# Tuning an antibody against a TlpA family reductase

The target is a TlpA family protein disulfide reductase from the Chryseobacterium group.

Target sequence: MKRFAIGLAIIGSTLLNAQAIDNIVAKNIEGKNVALKDMNNEKPLVMSFWATWCLPCMEELNVVNENLEEWKKERDFDFVAVSTDDPRTVAKVKTVVKGKGWEFDQVLLDSSQSIKRQLNVNNVPTTLVYYKNKLVYSHVGYVPGDEVTLFEELKKLQ

Starting antibody Fv, with heavy (HC) and light (LC) chains each numbered sequentially: VH: EVQLVQSGAEVKKPGESLKISCKGSGYTFTSYWIGWVRQMPGKGLEWMGMILAKYDTDYYSEKFKVQVTISADKSISTAYLQWSSLKASDTAMYYCARGSPGNPFLFDYWGQGTLVTVSS VL: DIVMTQTPLSLSVTPGQPASISCRSSQSDLDSGGNIQPHWYLQKPGQSPQLLIYEISNRASGVPDRFSGSGSGTDFTLKISRVEAEDVGVYYCMQDDGPFATFGQGTKVEIK

A model of the two together, with the target as the first chain:
């Protein structure tokens, strides 16, 4: 398989700090508010931006879900799927997640797309990783194998 | 080779039902979108909606959402467009088109069209 | 709903001369944060439509390099550097918006 570049080089630290997630609160698919600052302290926080109409997103999330339990045993992290579905399609999100049997740490709804904009996420799929309140990994798009690269990068985090 | 073959022309009366088909071959049917496009006589193209058979996921243009049903049968690699009660204003050419997995609106292959004539 | 407005609606061109077709999106709200990336389709007389340009400026397979697309914001242009007889037909731009799409009204290109 021809792959693929490791994710794009991290943008300079001053700009990445301006994208910190401390102020972000979003509802999950169960209707509960989740504050991202409560997840970004002790282990890496992986944020995967997706939509119910995005087939490459669905393929990536299926593969991540299949590996999540084993990966966490080797290097622990939180995995959060952030739906960018707007009001026209957000009602499909819970059904898709339950139908696929995805067991991520959170599935958040960004139906206003304010989180996507705040974090400069322009395309789906996009994966961001925060660790110790800093953006440490960013990748746009998905081809098979990118999920392995993501996990290798997670393992390198000290 | 990729092909989309649509069912033949239809002549109908107002109030009748109709189901037209689009059969895909030469590719993994369930992995691609099928979109439906209407062209009224002498008019432009109108996107009606689409379906991805792998996940049985459909989306409709608001204009057409109440007027038609889009479905697929994975076992025979076929998508359908269906009316429960035709109107004379449904007279048009109907195309199906294959949309790529990454962008459902990159219609790289089109069916030959199905002419539907509804007249009293 | 997005409206894609094409101008002109009809264009009569001397063979070998350039042609230019504009497409404007009614999307007045930039809260999507992303660029509008329309596609262009050609419907030759008596034929099904065919993909010509995707995502503003990328030519589909087999499309000659005399076709080019450009634009940004809400304003987009398809150019044919030298119109040939085989280019006759109706040209449509199309904007996608998540899982939804809208065609422009079409521009008929004829040879004088």
């Amino acid at each position: 398989m021809k792959r693929f570049a490791i994710g794009l080089a991290i943008i300079g630290s001053t700009l990445l700090n301006a994208q910190a997630i401390d102020n972000i609160v979003a509802k999950n698919i169960e209707g509960k508010n989740v504050a991202l600052k409560d997840m970004n302290n002790e282990k890496p926080l992986v944020m995967s931006f997706w939509a119910t109409w995005c087939l490459p997103c669905m393929e990536e999330l299926n593969v991540v879900n299949e590996n999540l339990e084993e990966w966490k045993k080797e290097r622990d992290f939180d995995f959060v799927a952030v739906s960018t579905d707007d009001p026209r399609t957000v009602a499909k999100v819970k059904t898709v997640v339950k139908g696929k049997g995805w067991e991520f740490d959170q599935v958040l709804l960004d139906s206003s797309q304010s989180i996507k904009r705040q974090l400069n996420v322009n395309n789906v799929p996009t994966t961001l990783v925060y660790y110790k309140n800093k953006l440490v990994y960013s990748h746009v798009g998905y081809v098979p194998g990118d999920e392995v690269t993501l996990f290798e990068e997670l393992k390198k985090l000290q | 080779e990729v092909q989309l073959v649509q069912s033949g022309a239809e002549v109908k009366k107002p109030g009748e039902s109709l189901k037209i088909s689009c059969k895909g071959s030469g590719y993994t049917f369930t992995s691609y979108w099928i979109g439906w496009v209407r062209q009224m006589p002498g008019k432009g193209l109108e996107w009606m909606g689409m379906i991805l058979a792998k996940y049985d996921t459909d989306y409709y243009s608001e204009k057409f959402k109440v007027q038609v049903t889009i479905s697929a049968d994975k076992s025979i690699s076929t998508a359908y467009l269906q009316w429960s009660s035709l109107k004379a204003s449904d007279t048009a050419m109907y195309y199906c088109a294959r949309g790529s997995p990454g962008n459902p609106f990159l219609f790289d292959y089109w069916g030959q069209g199905t002419l539907v004539t509804v007249s009293s | 709903d997005i409206v894609m407005t094409q101008t002109p609606l009809s264009l009569s061109v001397t063979p070998g001369q350039p042609a230019s077709i504009s497409c404007r999106s009614s999307q007045s709200d930039l809260d999507s944060g992303g660029n509008i990336q329309p596609h262009w389709y050609l419907q030759k007389p008596g034929q099904s439509p065919q993909l010509l340009i995707y995502e503003i400026s990328n030519r589909a397979s087999g499309v000659p390099d005399r076709f080019s697309g450009s634009g940004s914001g809400t304003d987009f242009t398809l150019k044919i550097s030298r119109v040939e007889a085989e280019d006759v037909g109706v040209y449509y731009c199309m904007q996608d918006d998540g899982p939804f799409a809208t065609f422009g009204q079409g521009t008929k290109v004829e040879i004088k």

All structures here are predicted, and every binding outcome is computed from them rather than measured.

## The light-chain loops

LC Gly33, in CDR-L1 of the starting baseline, only grazes target Asn122. Does LC Gly33→Met help or hurt?

Neither, the prediction says. Methionine finds no steady partner, and although HC Tyr55 loses a hydrogen bond to target Asn62, there is no evident cost. The baseline keeps glycine.

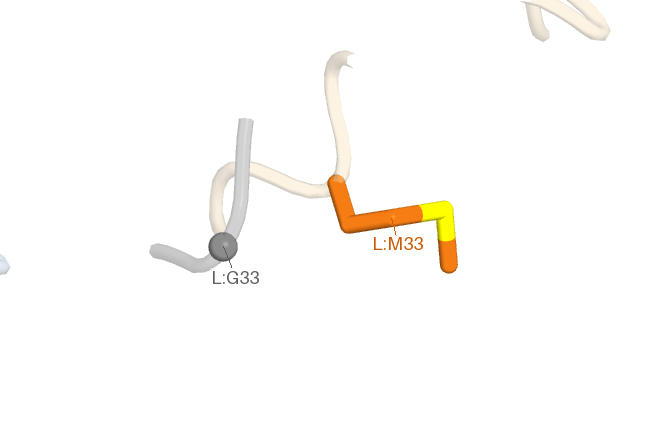
LC Gly33→Met, old side chain gray and new orange, with no target residue (blue in other close-ups) near enough to draw. Here and below, any dashes link polar atoms that lie close in one sampled model; the discussion ignores those that don't recur across predictions.

Does LC Gly33→Leu, at the same spot beside target Asn122, reduce affinity?

No, predicted affinity seems steady. Leucine brushes target Gln113 and Lys116, probably too lightly to matter, and is not kept.

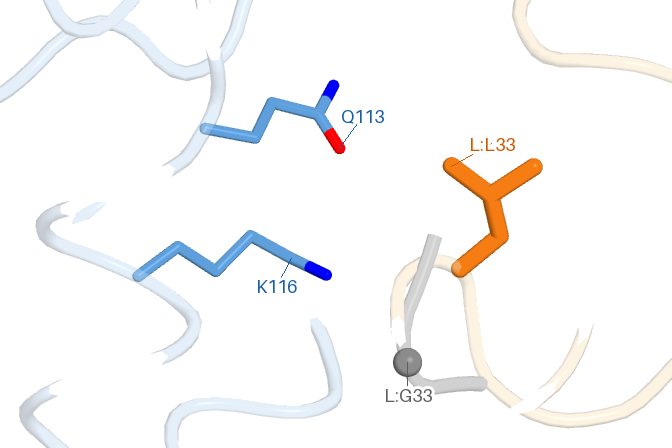
LC Gly33→Leu with target Gln113 and Lys116.

LC Phe100, in CDR-L3, rests against target loop residues Arg88 and Thr89. Would LC Phe100→Trp make binding worse or better?

Far worse, by prediction. The mutant cannot be placed reliably on the target, so its contacts are unknown. The site may suit a phenyl ring closely enough that the larger indole cannot replace it.

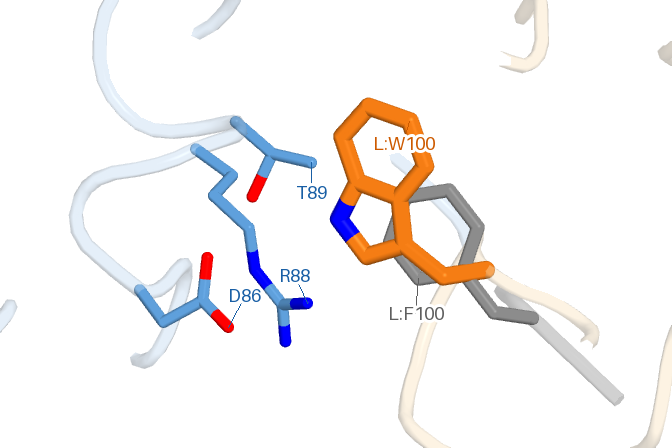
LC Phe100→Trp with target Asp86, Arg88 and Thr89.

Nearby, LC Asp97 forms a salt bridge with target Arg88. Is it true that the LC Asp97→Leu mutant and the baseline bind about equally?

No, the mutant is predicted to bind far worse, and again no trustworthy complex emerges. Leucine is similarly branched but uncharged, which suggests that pairing with the arginine's positive charge matters.

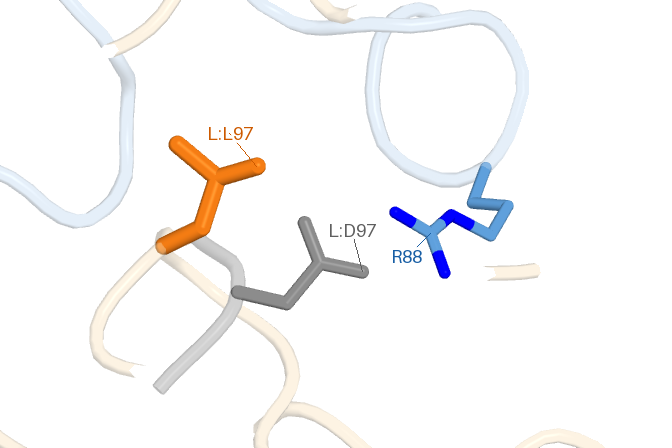
LC Asp97→Leu with target Arg88.

Back at the faint contact with target Asn122, would LC Gly33→Pro hurt the antibody's grip?

No, modelled binding holds steady. Proline makes no lasting target contact, so this peripheral position seems to tolerate even a constrained backbone. The starting design remains the baseline.

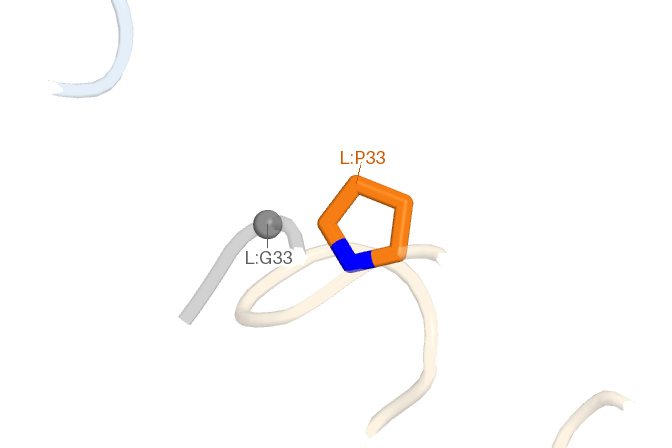
LC Gly33→Pro, with no target residue close enough to show.

## CDR-H2 and CDR-L2

HC Leu52, in CDR-H2, lies against Leu55 on a target helix. Does HC Leu52→Ala hurt or help binding?

It helps in the prediction, and this mutant becomes the baseline. Alanine still meets target Leu55, while HC Trp33 now settles against target Trp53 and Leu55. The smaller side chain plausibly makes room for that packing, outweighing the loss of two polar links: HC Lys54 to target Glu59, and HC Tyr55 to target Asn62.

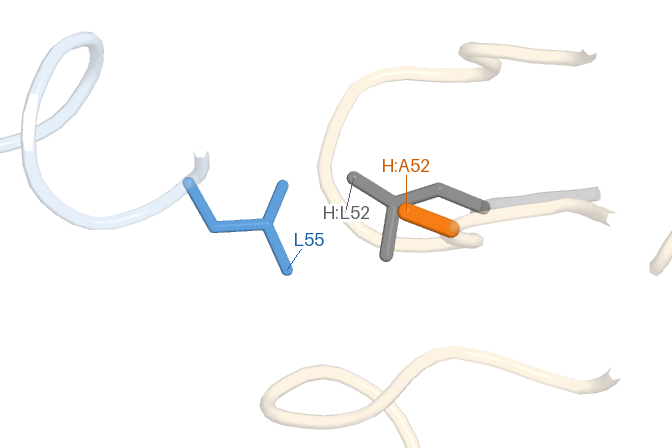
HC Leu52→Ala with target Leu55.

LC Glu55, in CDR-L2, has no stable contact with the target. Is LC Glu55→Ser a help or a hindrance?

Neither, as computed. Serine finds no partner either, so the charge here appears unimportant. The baseline is unchanged.

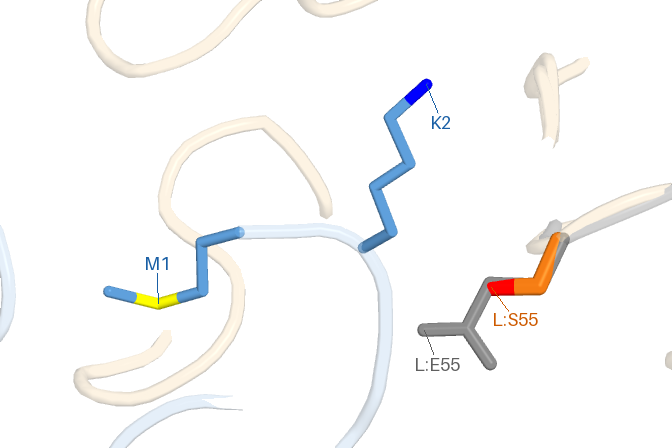
LC Glu55→Ser with target Met1 and Lys2.

HC Thr57, in CDR-H2, just reaches target Thr52. Does HC Thr57→Ile lower affinity?

No, predicted affinity rises, and the substitution joins HC Ala52 in the baseline. Isoleucine lightly touches target Thr52, Met58 and Val96, and LC Asp97 no longer sits close to the like-charged target Asp86. A better hydrophobic match and less repulsion may contribute, though such faint contacts leave the cause uncertain.

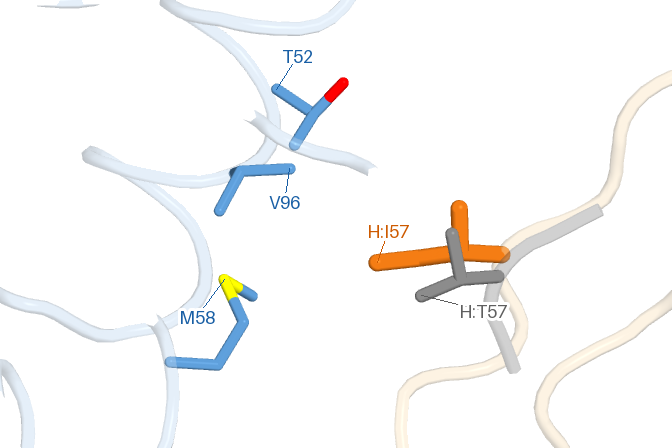
HC Thr57→Ile with target Thr52, Met58 and Val96.

## Around target Arg88 and Thr89

LC Phe100→Gln replaces the ring lying on target Arg88 and Thr89 with a polar amide. Would that make a better binder or a worse one?

A much worse one, according to the model. Glutamine keeps the packing against target Arg88 but loses Thr89. Elsewhere, HC Pro101 meets target Pro56, and LC Asp97 gains a backbone hydrogen bond with target Arg88 while again approaching target Asp86. The gains apparently cannot replace the ring's fit.

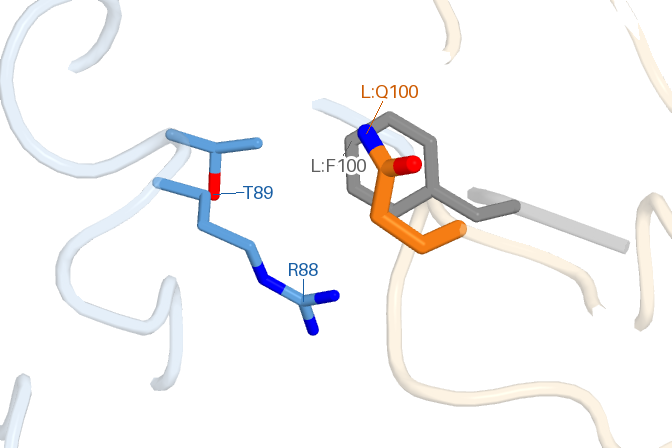
LC Phe100→Gln with target Arg88 and Thr89.

LC Asp96, also in CDR-L3, has no regular partner on the target. Do the LC Asp96→Ser mutant and the baseline bind about equally?

Yes, they are predicted to, and the baseline stands. Serine also stays out of steady contact. Unlike its neighbor LC Asp97, this aspartate seems dispensable.

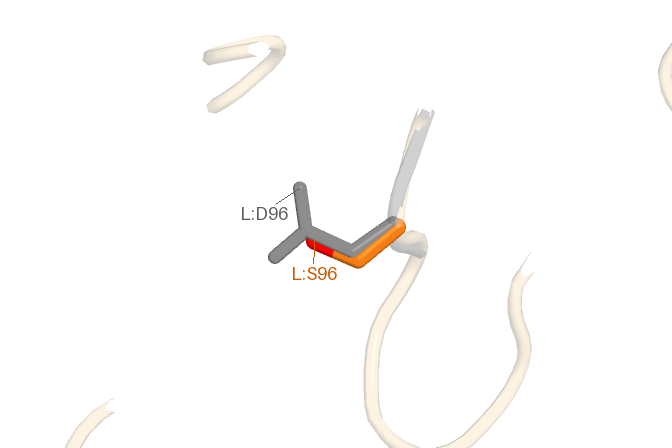
LC Asp96→Ser, with no target residue within drawing range.

Would LC Phe100→Glu, which puts a negative charge where the ring meets target Arg88 and Thr89, loosen the grip?

Yes, predicted binding weakens sharply. Glutamate merely skims target Arg88 and forms no salt bridge. New backbone hydrogen bonds, from HC Pro101 to target Leu55 and LC Asp97 to target Arg88, do not rescue it. The position seems to need a nonpolar surface of phenylalanine's size, even beside an arginine.

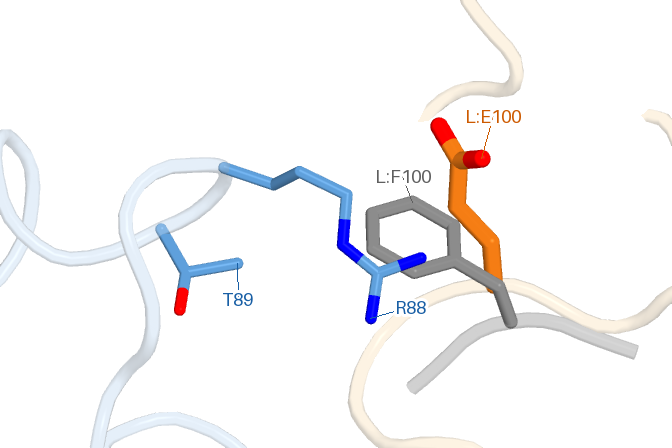
LC Phe100→Glu with target Arg88 and Thr89.

HC Tyr59, in CDR-H2, hydrogen-bonds to target Thr52 and to the backbone of Thr52 and Trp53, while nestling against target Trp53, Thr89 and Lys92. Would you say HC Tyr59→Ile hurts or helps?

It hurts predicted binding, so tyrosine stays. Isoleucine retains only the packing with target Trp53. HC Ile57 gains contact with target Met58, but LC Pro99 loses target Thr89. A shorter side chain without a hydroxyl probably cannot span both target loops.

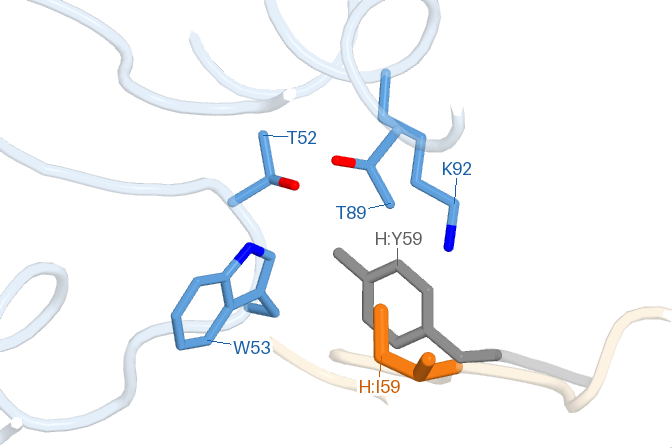
HC Tyr59→Ile with target Thr52, Trp53, Thr89 and Lys92.

## The light chain and the target's arginines

LC Ser32, in CDR-L1, makes glancing contact with target Gln113, Lys116 and Arg117. Does LC Ser32→Asn help or hurt?

Neither, in the model, and it is not carried forward. Asparagine grazes target Trp53, Asp86, Arg88, Gln113 and Lys116. LC Asp31 gains a salt bridge to target Arg88 while HC Tyr59 loses its bond to the target Trp53 backbone, changes that may offset each other.

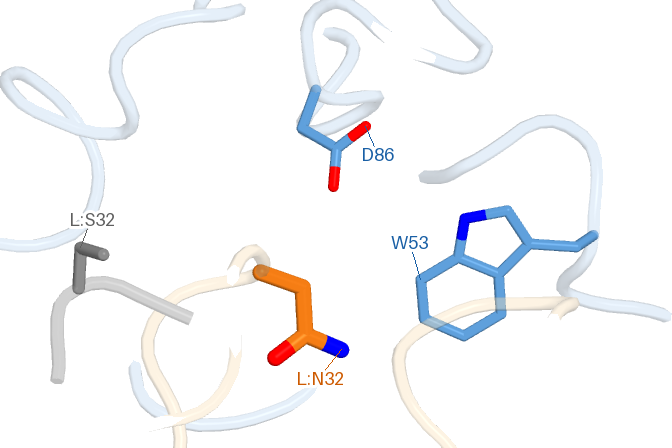
LC Ser32→Asn with target Trp53 and Asp86, the old binder overlaid on the new pose.

LC Asp97→Trp trades the salt-bridge partner of target Arg88 for a large aromatic ring. Does affinity fall?

Yes, computed affinity falls steeply. Tryptophan does lie against the arginine, but the salt bridge is gone, as is the bond from HC Tyr59 to the target Trp53 backbone. Together with the leucine mutant, this suggests that packing cannot stand in for charge here.

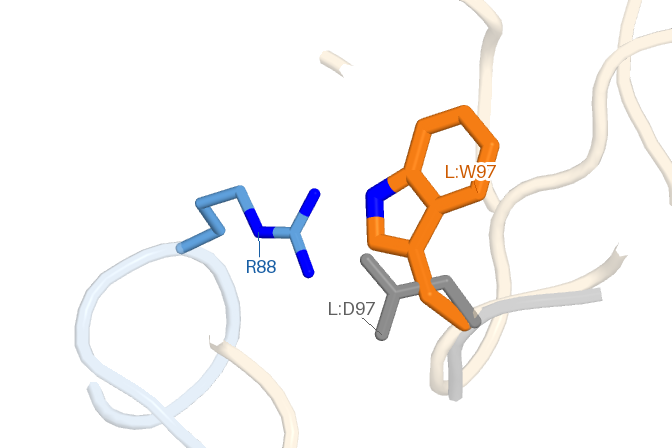
LC Asp97→Trp with target Arg88.

LC Ser32→Glu places an acid where serine brushes target Gln113, Lys116 and Arg117. Would binding get worse or better?

Neither, by prediction, so serine remains. Glutamate packs against target Arg117 and forms a salt bridge with it. At the rim of an interface, such a pair may only repay the cost of displacing water.

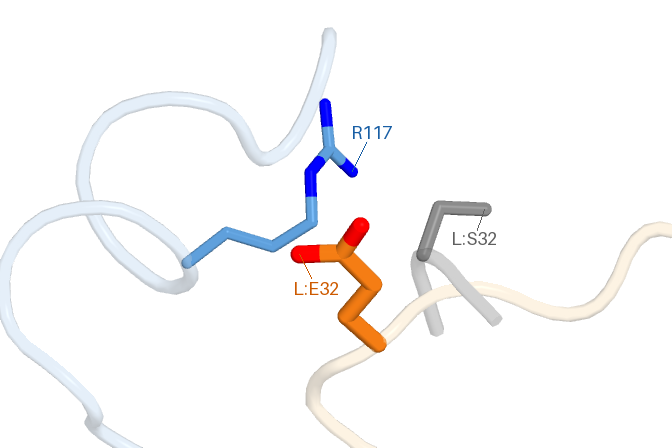
LC Ser32→Glu with target Arg117.

## CDR-H1

HC Trp33 leans on target Trp53 and Leu55. Is it true or false that the HC Trp33→Tyr mutant binds about as well as the baseline?

False: it is predicted to bind better, and the substitution is kept. Tyrosine preserves the packing on target Leu55 and hydrogen-bonds to the backbone of target Trp53 and Leu55. Target Glu59 regains its salt bridge with HC Lys54 and gains packing and a hydrogen bond from HC Tyr55. These additions likely outweigh two losses, the bond from HC Tyr59 to the target Trp53 backbone and the contact of HC Pro101 with target Leu55.

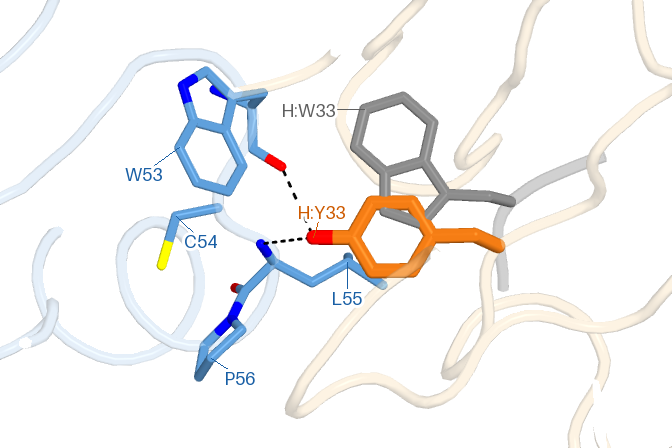
HC Trp33→Tyr with target Trp53, Cys54, Leu55 and Pro56.

## The whole interface

The best design combines HC Leu52→Ala, HC Thr57→Ile and HC Trp33→Tyr. Its interface is modelled with confidence, and it is predicted to bind far better than the start.

Final sequence: VH: EVQLVQSGAEVKKPGESLKISCKGSGYTFTSYYIGWVRQMPGKGLEWMGMIAAKYDIDYYSEKFKVQVTISADKSISTAYLQWSSLKASDTAMYYCARGSPGNPFLFDYWGQGTLVTVSS VL: DIVMTQTPLSLSVTPGQPASISCRSSQSDLDSGGNIQPHWYLQKPGQSPQLLIYEISNRASGVPDRFSGSGSGTDFTLKISRVEAEDVGVYYCMQDDGPFATFGQGTKVEIK

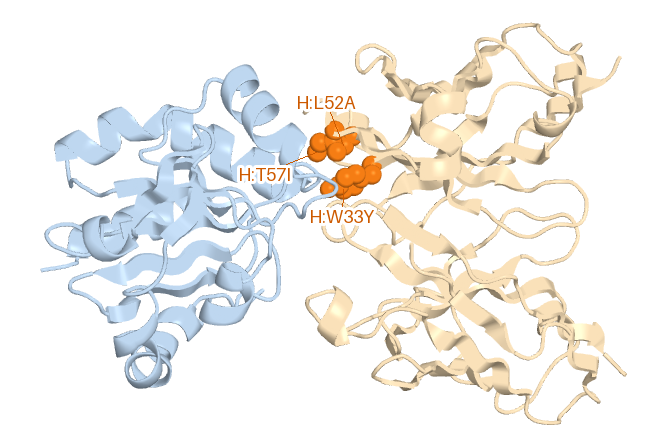
The final complex, target pale blue and binder pale orange, with side chains that differ from the start as orange spheres.

At target Arg88 and Thr89, the predictions favor a negative charge at LC 97 and phenylalanine at LC 100. They also favor tyrosine at HC 59, linking that loop to target Thr52 and Trp53. Around target Leu55, they prefer a small residue at HC 52, a hydrogen-bonding aromatic at HC 33, and hydrophobic isoleucine at HC 57, which in the final model packs against target Trp53, Leu55 and Met58.

They argue against hydrophobic replacements at LC 97, larger or polar ones at LC 100, and giving up the ring and hydroxyl at HC 59. The substitutions tried at LC 32, 33, 55 and 96 leave predicted binding about the same, even when they add a salt bridge.